User: The target is a DUF427 domain-containing protein: MTQGHRITVEQGSRHVRVTQGGQVVAESERPLLLRETGFPVRYYLPPEDVRTDLLKPSDTHTYCPFKGTASYWSLPDAPDAVWAYPDPKPEVAEIKDHFCFYEVEEVPAA
The starting design is a 68-residue minibinder: GLSDEEIEARFARFARKNPDELREFARENGMELEDDAMASPDFSLASLFALYSEEKSRVFLEFFRRLQ
Where do they meet?

Advisor: The structures and outcomes here are all computed predictions, with no assay behind them. The site spans target strands and loops. The binder's first helix lies against target Thr37 to Phe39, and its fourth covers target Met1, His5, Tyr63, Pro65 and Phe66. A binder loop carrying Pro41 and Asp42 reaches target Arg42, Lys67 and nearby aromatic residues.

User: Explain what mutating binder aspartate 36 to serine does to binding.

Advisor: It enhances predicted binding and is carried forward. Both residues, in helix 3, make a backbone hydrogen bond to target Tyr63. Elsewhere, binder Asp4 gains a hydrogen bond to target Gly4, while binder Ala9 and Ala12 lose their packing, so the cause is unclear.

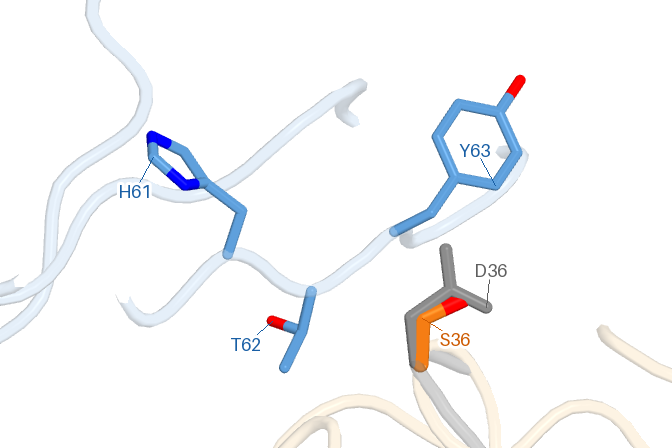
Aspartate 36 to serine, with the old side chain gray, the new one orange, and target His61, Thr62 and Tyr63 blue. In every panel, a dashed line is a polar contact in that particular model; only those that persist from model to model count as bonds in the text.

User: What do alanine 12 to arginine, alanine 37 to aspartate and serine 47 to methionine do to affinity?

Advisor: They raise predicted affinity, making this the best design so far. Arg12 in helix 1 now rests on target Phe39, despite the like charge of target Arg42 nearby. Met47 in helix 4 offers target Pro65 a more hydrophobic partner, and position 37 still only grazes target Tyr63. Binder Glu5, Glu8 and Ser40 gain packing, while Ser36 loses its hydrogen bond. No single mutation can be credited.

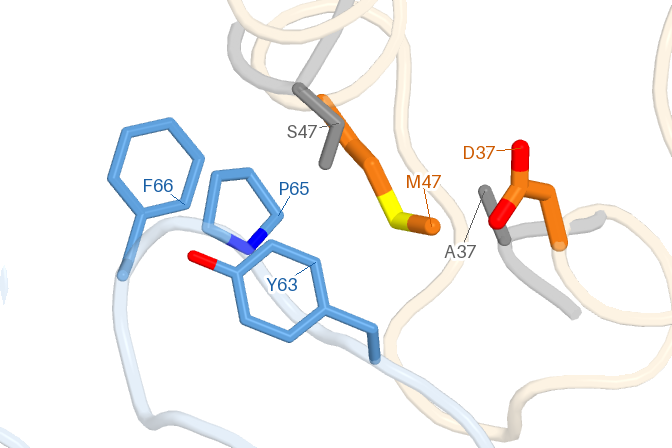
Serine 47 to methionine and alanine 37 to aspartate, with target Tyr63, Pro65 and Phe66.

User: Do serine 40 to arginine and aspartate 42 to glutamate give a stronger binder than the best design so far?

Advisor: No, it is predicted to be far weaker, with no reliable placement on the target. In the binder loop, Ser40 touches target Thr62, while Asp42 forms a salt bridge with target Lys67 and a hydrogen bond with target Tyr85. Glutamate keeps the charge, but either longer side chain may fit poorly.

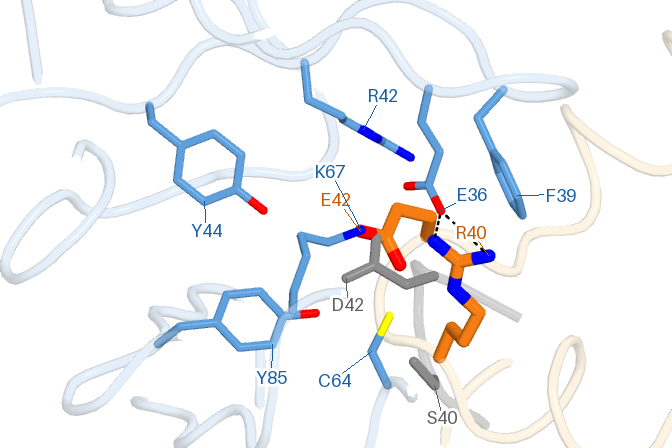
Serine 40 to arginine and aspartate 42 to glutamate, with target residues including Arg42, Lys67 and Tyr85.

User: Evaluate the effect of phenylalanine 49 to serine.

Advisor: Computed affinity decreases, so phenylalanine stays. Its ring, on helix 4, lies against target Met1 and Thr2, which the small, polar serine hardly reaches. Lost packing is the likely cost.

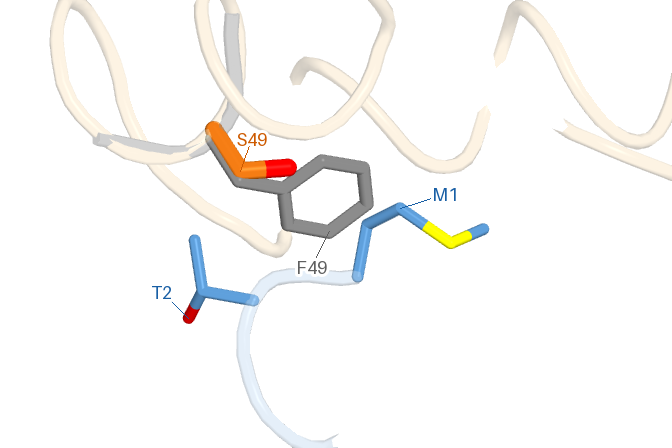
Phenylalanine 49 to serine, with target Met1 and Thr2.

User: Weaker or stronger: arginine 13 to glutamate with proline 19 to arginine?

Advisor: Much weaker, by prediction. Neither position, in helices 1 and 2, holds a steady target contact before or after. Binder Glu5 loses its contacts with target Thr37 and Gly38, while binder Arg12 gains a hydrogen bond to the latter, suggesting an indirect shift.

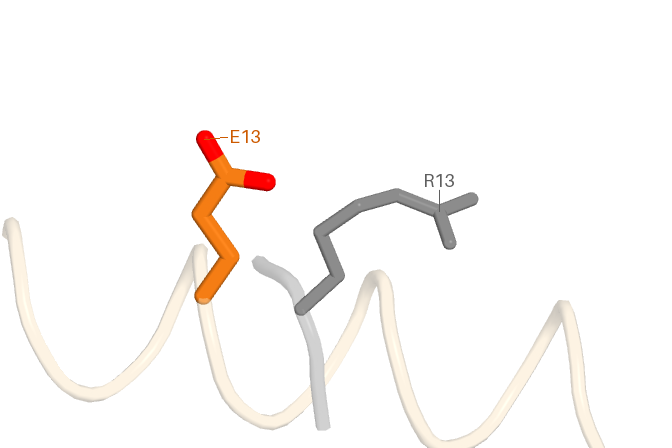
Arginine 13 to glutamate, with no target residue close enough to draw.

User: How would glutamate 34 to proline and tyrosine 52 to phenylalanine change engagement with the target?

Advisor: They greatly weaken modelled engagement, leaving the bound arrangement uncertain. Neither Glu34 in a loop nor Tyr52 in helix 4 consistently touches the target, so contacts don't explain it. Proline might restrict the loop's shape.

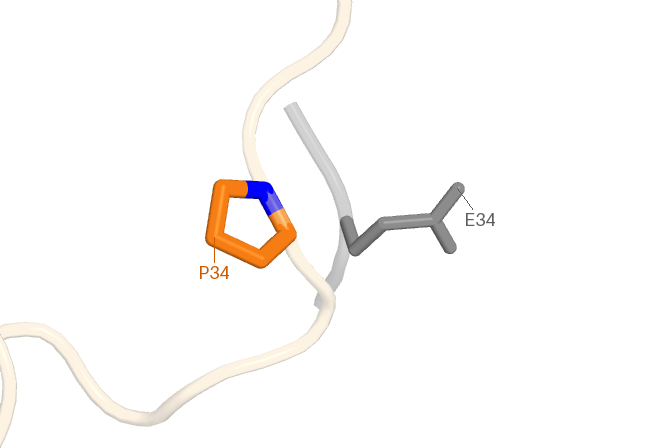
Glutamate 34 to proline, laid onto the earlier design's pose, with no target residue nearby.

User: Explain what alanine 9 to asparagine, phenylalanine 49 to leucine and leucine 51 to arginine do to binding.

Advisor: They severely impair predicted binding, and no dependable pose emerges. Ala9 only brushes target Gly38, but Phe49 covers target Met1 and Thr2, and Leu51 sits against target Tyr63 and Pro65. A charge on that hydrophobic patch could be costly, though the three effects cannot be separated.

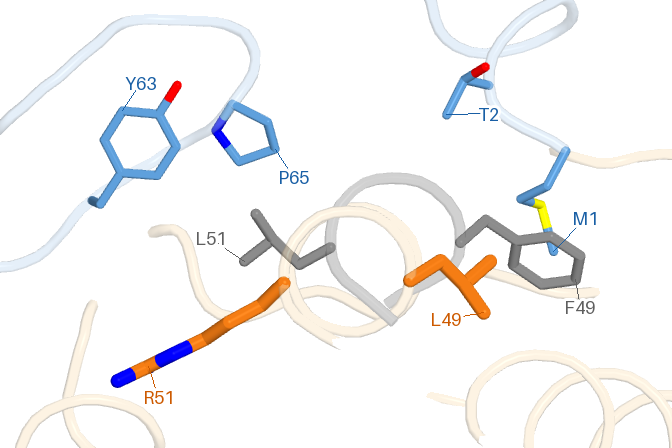
Phenylalanine 49 to leucine and leucine 51 to arginine, with target Met1, Thr2, Tyr63 and Pro65.

User: What do proline 19 to arginine and glutamate 54 to aspartate do to affinity?

Advisor: They lower predicted affinity sharply. Neither position 19 nor position 54, in helix 5, has a lasting target contact. Binder Arg12 is no longer near target Arg42, but easing a repulsion would not explain the drop.

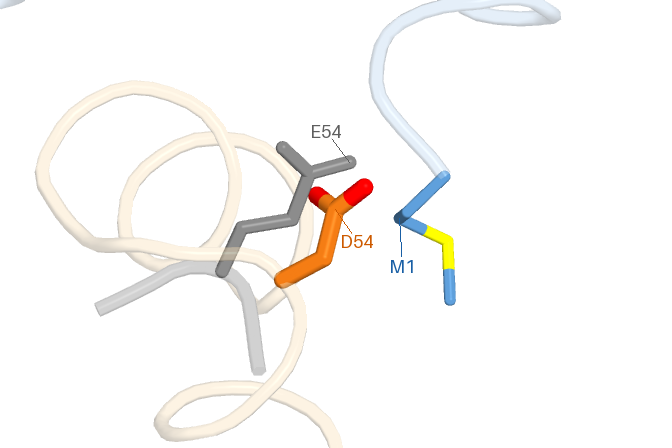
Glutamate 54 to aspartate, with target Met1.

User: Is the design with phenylalanine 25 to leucine and tyrosine 52 to phenylalanine a stronger binder?

Advisor: No, it is computed to be weaker. These positions, in helices 2 and 4, make no steady target contact in either form. The smaller side chain or the missing hydroxyl may disturb the binder's own packing.

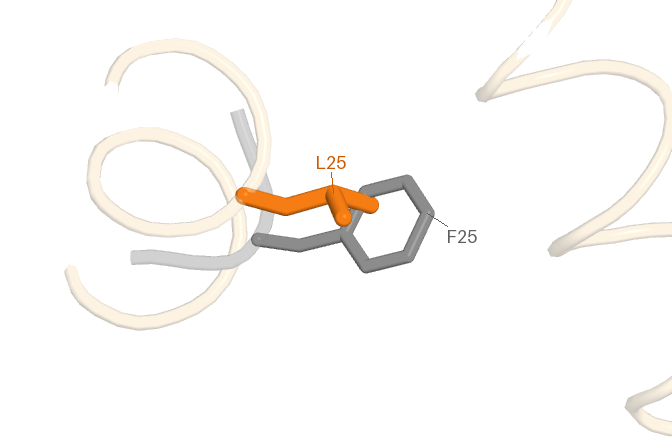
Phenylalanine 25 to leucine, with no target residue in range.

User: Evaluate the effect of proline 19 to arginine alone.

Advisor: Predicted affinity decreases greatly, so this mutation could account for both earlier losses that include it. Position 19 stays off the target, yet binder Glu5 again loses its hold on target Thr37 and Gly38. Proline's rigid backbone may help set the angle between the first two helices.

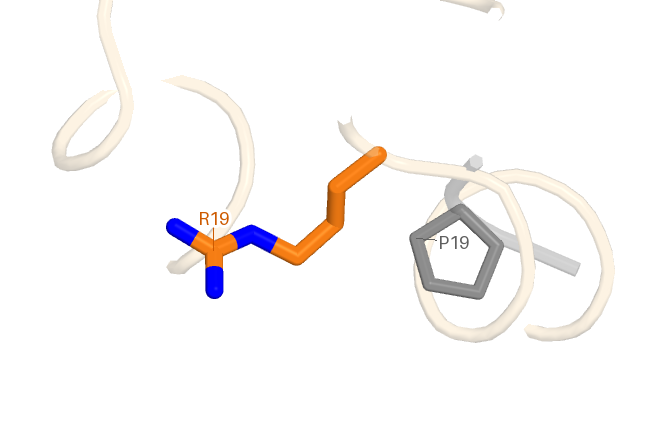
Proline 19 to arginine, with no target residue nearby.

User: Weaker or stronger: glutamate 8 to asparagine with phenylalanine 49 to tryptophan?

Advisor: Far weaker in the prediction, which cannot place the binder reliably. Glu8 lies along target Thr37 and Gly38, and Phe49 against target Met1 and Thr2. Asparagine may be too short, tryptophan too bulky, or both.

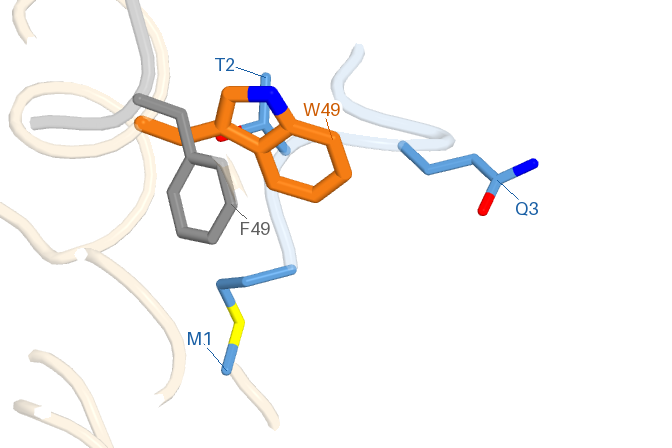
Phenylalanine 49 to tryptophan, with target Met1, Thr2 and Gln3.

User: How would aspartate 4 to leucine, aspartate 42 to leucine and leucine 51 to tryptophan change engagement?

Advisor: They weaken predicted engagement severely, with no trustworthy pose. Leucine cannot reproduce Asp42's salt bridge to target Lys67 or its hydrogen bond to target Tyr85. Replacing Asp4 beside target Gly4, or Leu51 beside target Tyr63 and Pro65, may also contribute.

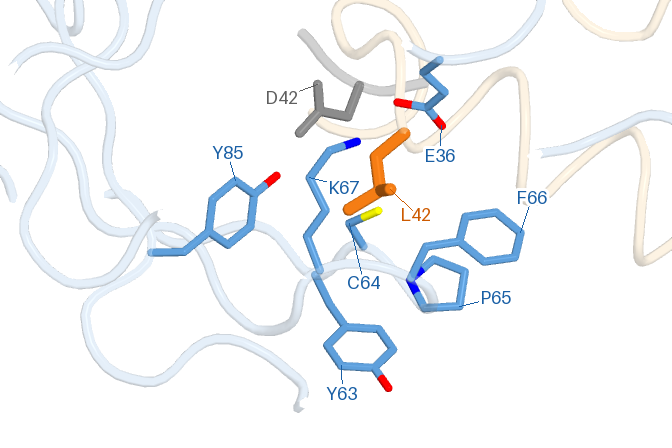
Aspartate 42 to leucine, laid onto the earlier design's pose, with target residues including Cys64, Lys67 and Tyr85.

User: Explain what glutamate 24 to arginine and phenylalanine 25 to leucine do to binding.

Advisor: They enhance predicted binding, and both join the best design so far. Neither helix 2 position steadily touches the target before or after, so contacts offer no explanation. Leu25 also appears in a weaker design, which hints that its accompanying mutation matters, but Arg24 is not isolated here.

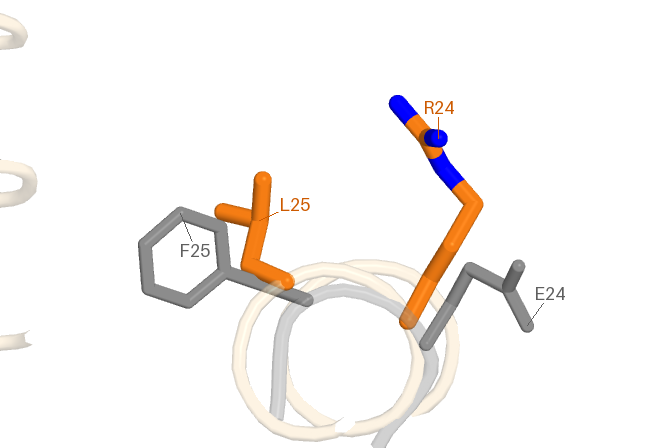
Glutamate 24 to arginine and phenylalanine 25 to leucine, with no target residue close by.

User: What does leucine 51 to tryptophan alone do to affinity?

Advisor: It lowers computed affinity drastically, and the binder's position becomes uncertain. Leucine fits against target Tyr63 and Pro65. Tryptophan is also hydrophobic, so its size or shape is probably the problem.

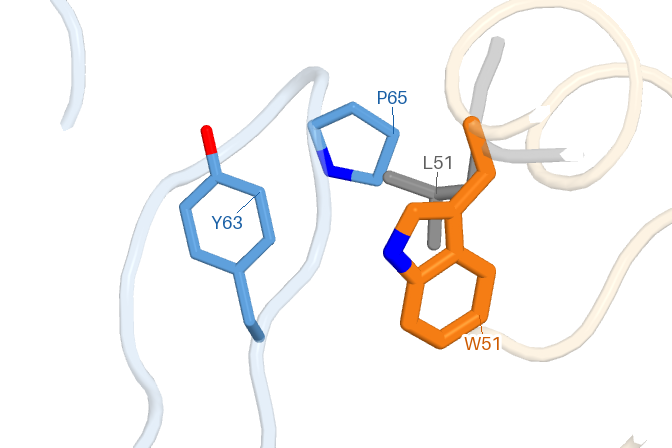
Leucine 51 to tryptophan, with target Tyr63 and Pro65.

User: Is the design with just arginine 13 to glutamate stronger than the best design so far?

Advisor: No, it is predicted to be about equivalent, and arginine stays. Neither residue holds a target contact, though binder Asp4 gains one with target Met1. This tolerance further implicates position 19 in their earlier pairing.

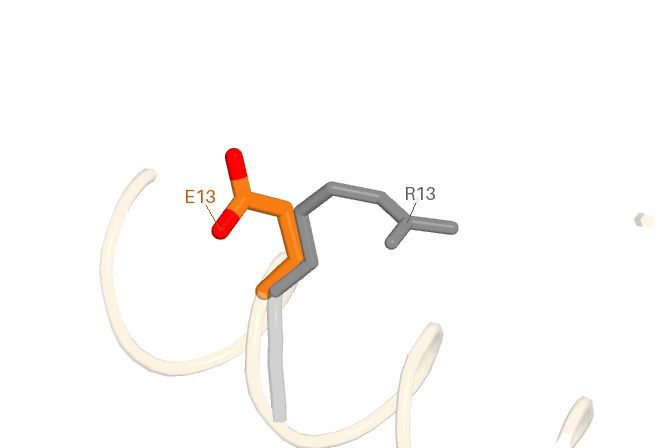
Arginine 13 to glutamate, with no target residue in range.

User: Evaluate the effect of aspartate 4 to histidine with phenylalanine 49 to leucine.

Advisor: Modelled affinity decreases greatly. Histidine keeps the contact with target Gly4, but leucine loses target Met1 and only skims Thr2. Binder Asp42 also loses a salt bridge to target Arg42, while binder Arg12 gains a hydrogen bond to target Gly38. The lost packing echoes serine at 49, though histidine may share the blame.

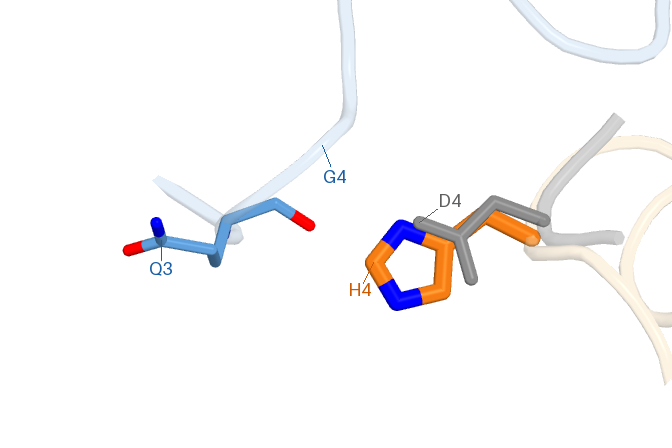
Aspartate 4 to histidine, with target Gln3 and Gly4.

User: Weaker or stronger: proline 41 to tyrosine, aspartate 42 to tyrosine and alanine 46 to serine?

Advisor: Much weaker, as computed, with no well-defined pose. Pro41 nestles against target Tyr72, Trp83 and Tyr102, Asp42 pairs with target Arg42 and Lys67, and Ala46 meets target His5 and Phe66. The tyrosines remove a charge and may crowd the site, while serine adds polarity beside aromatic rings. Any of these could matter.

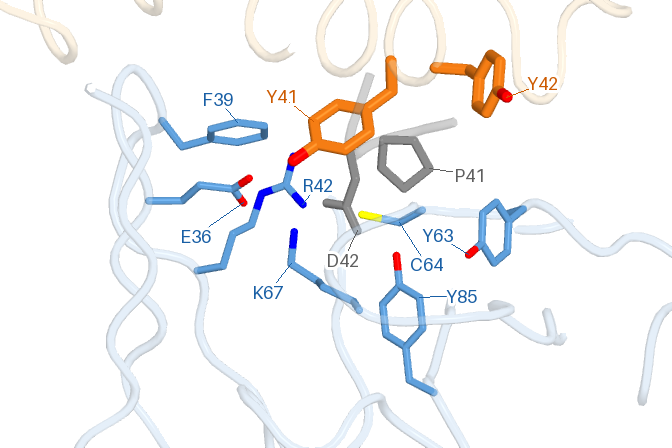
Proline 41 to tyrosine and aspartate 42 to tyrosine, laid onto the earlier design's pose, with target residues including Arg42, Lys67 and Tyr85.

User: Which design is best overall?

Advisor: The one carrying Arg12, Arg24, Leu25, Ser36, Asp37 and Met47. It is predicted to bind far better than the start, with a confidently modelled interface.
Its sequence is: GLSDEEIEARFRRFARKNPDELRRLARENGMELEDSDMASPDFSLAMLFALYSEEKSRVFLEFFRRLQ

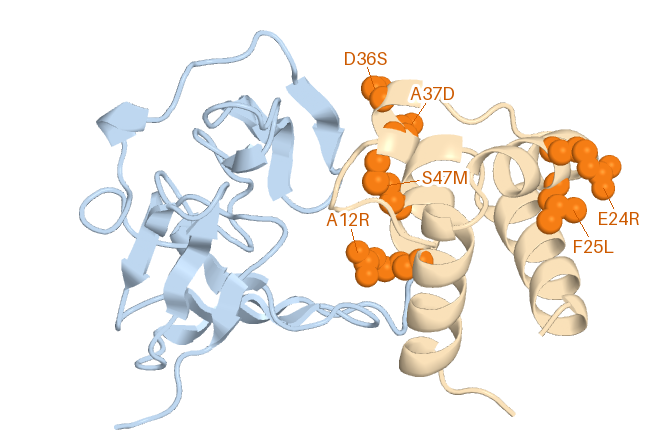
The final complex, with the target pale blue, the binder pale orange, and side chains that differ from the start as orange spheres.

User: What does this target want from a binder?

Advisor: The predictions favor a binder loop with Pro41 against the target's aromatic cluster and a short, acidic Asp42 reaching target Arg42, Lys67 and Tyr85, although these two change only alongside other mutations. On helix 4 they favor a fitted hydrophobic face: small Ala46 and Ala50 on target Phe66, Met47 and Leu51 on target Pro65, and Phe49's ring on target Met1 and Thr2. Helix 1 adds long side chains, Glu5, Glu8 and Arg12, along target Thr37 to Phe39.

Away from the interface, they favor keeping binder Pro19 and pairing Arg24 with Leu25. They disfavor arginine at 19, a small polar residue at 49, tryptophan at 51 and, less certainly, a charge at 51 or larger side chains at 40 to 42.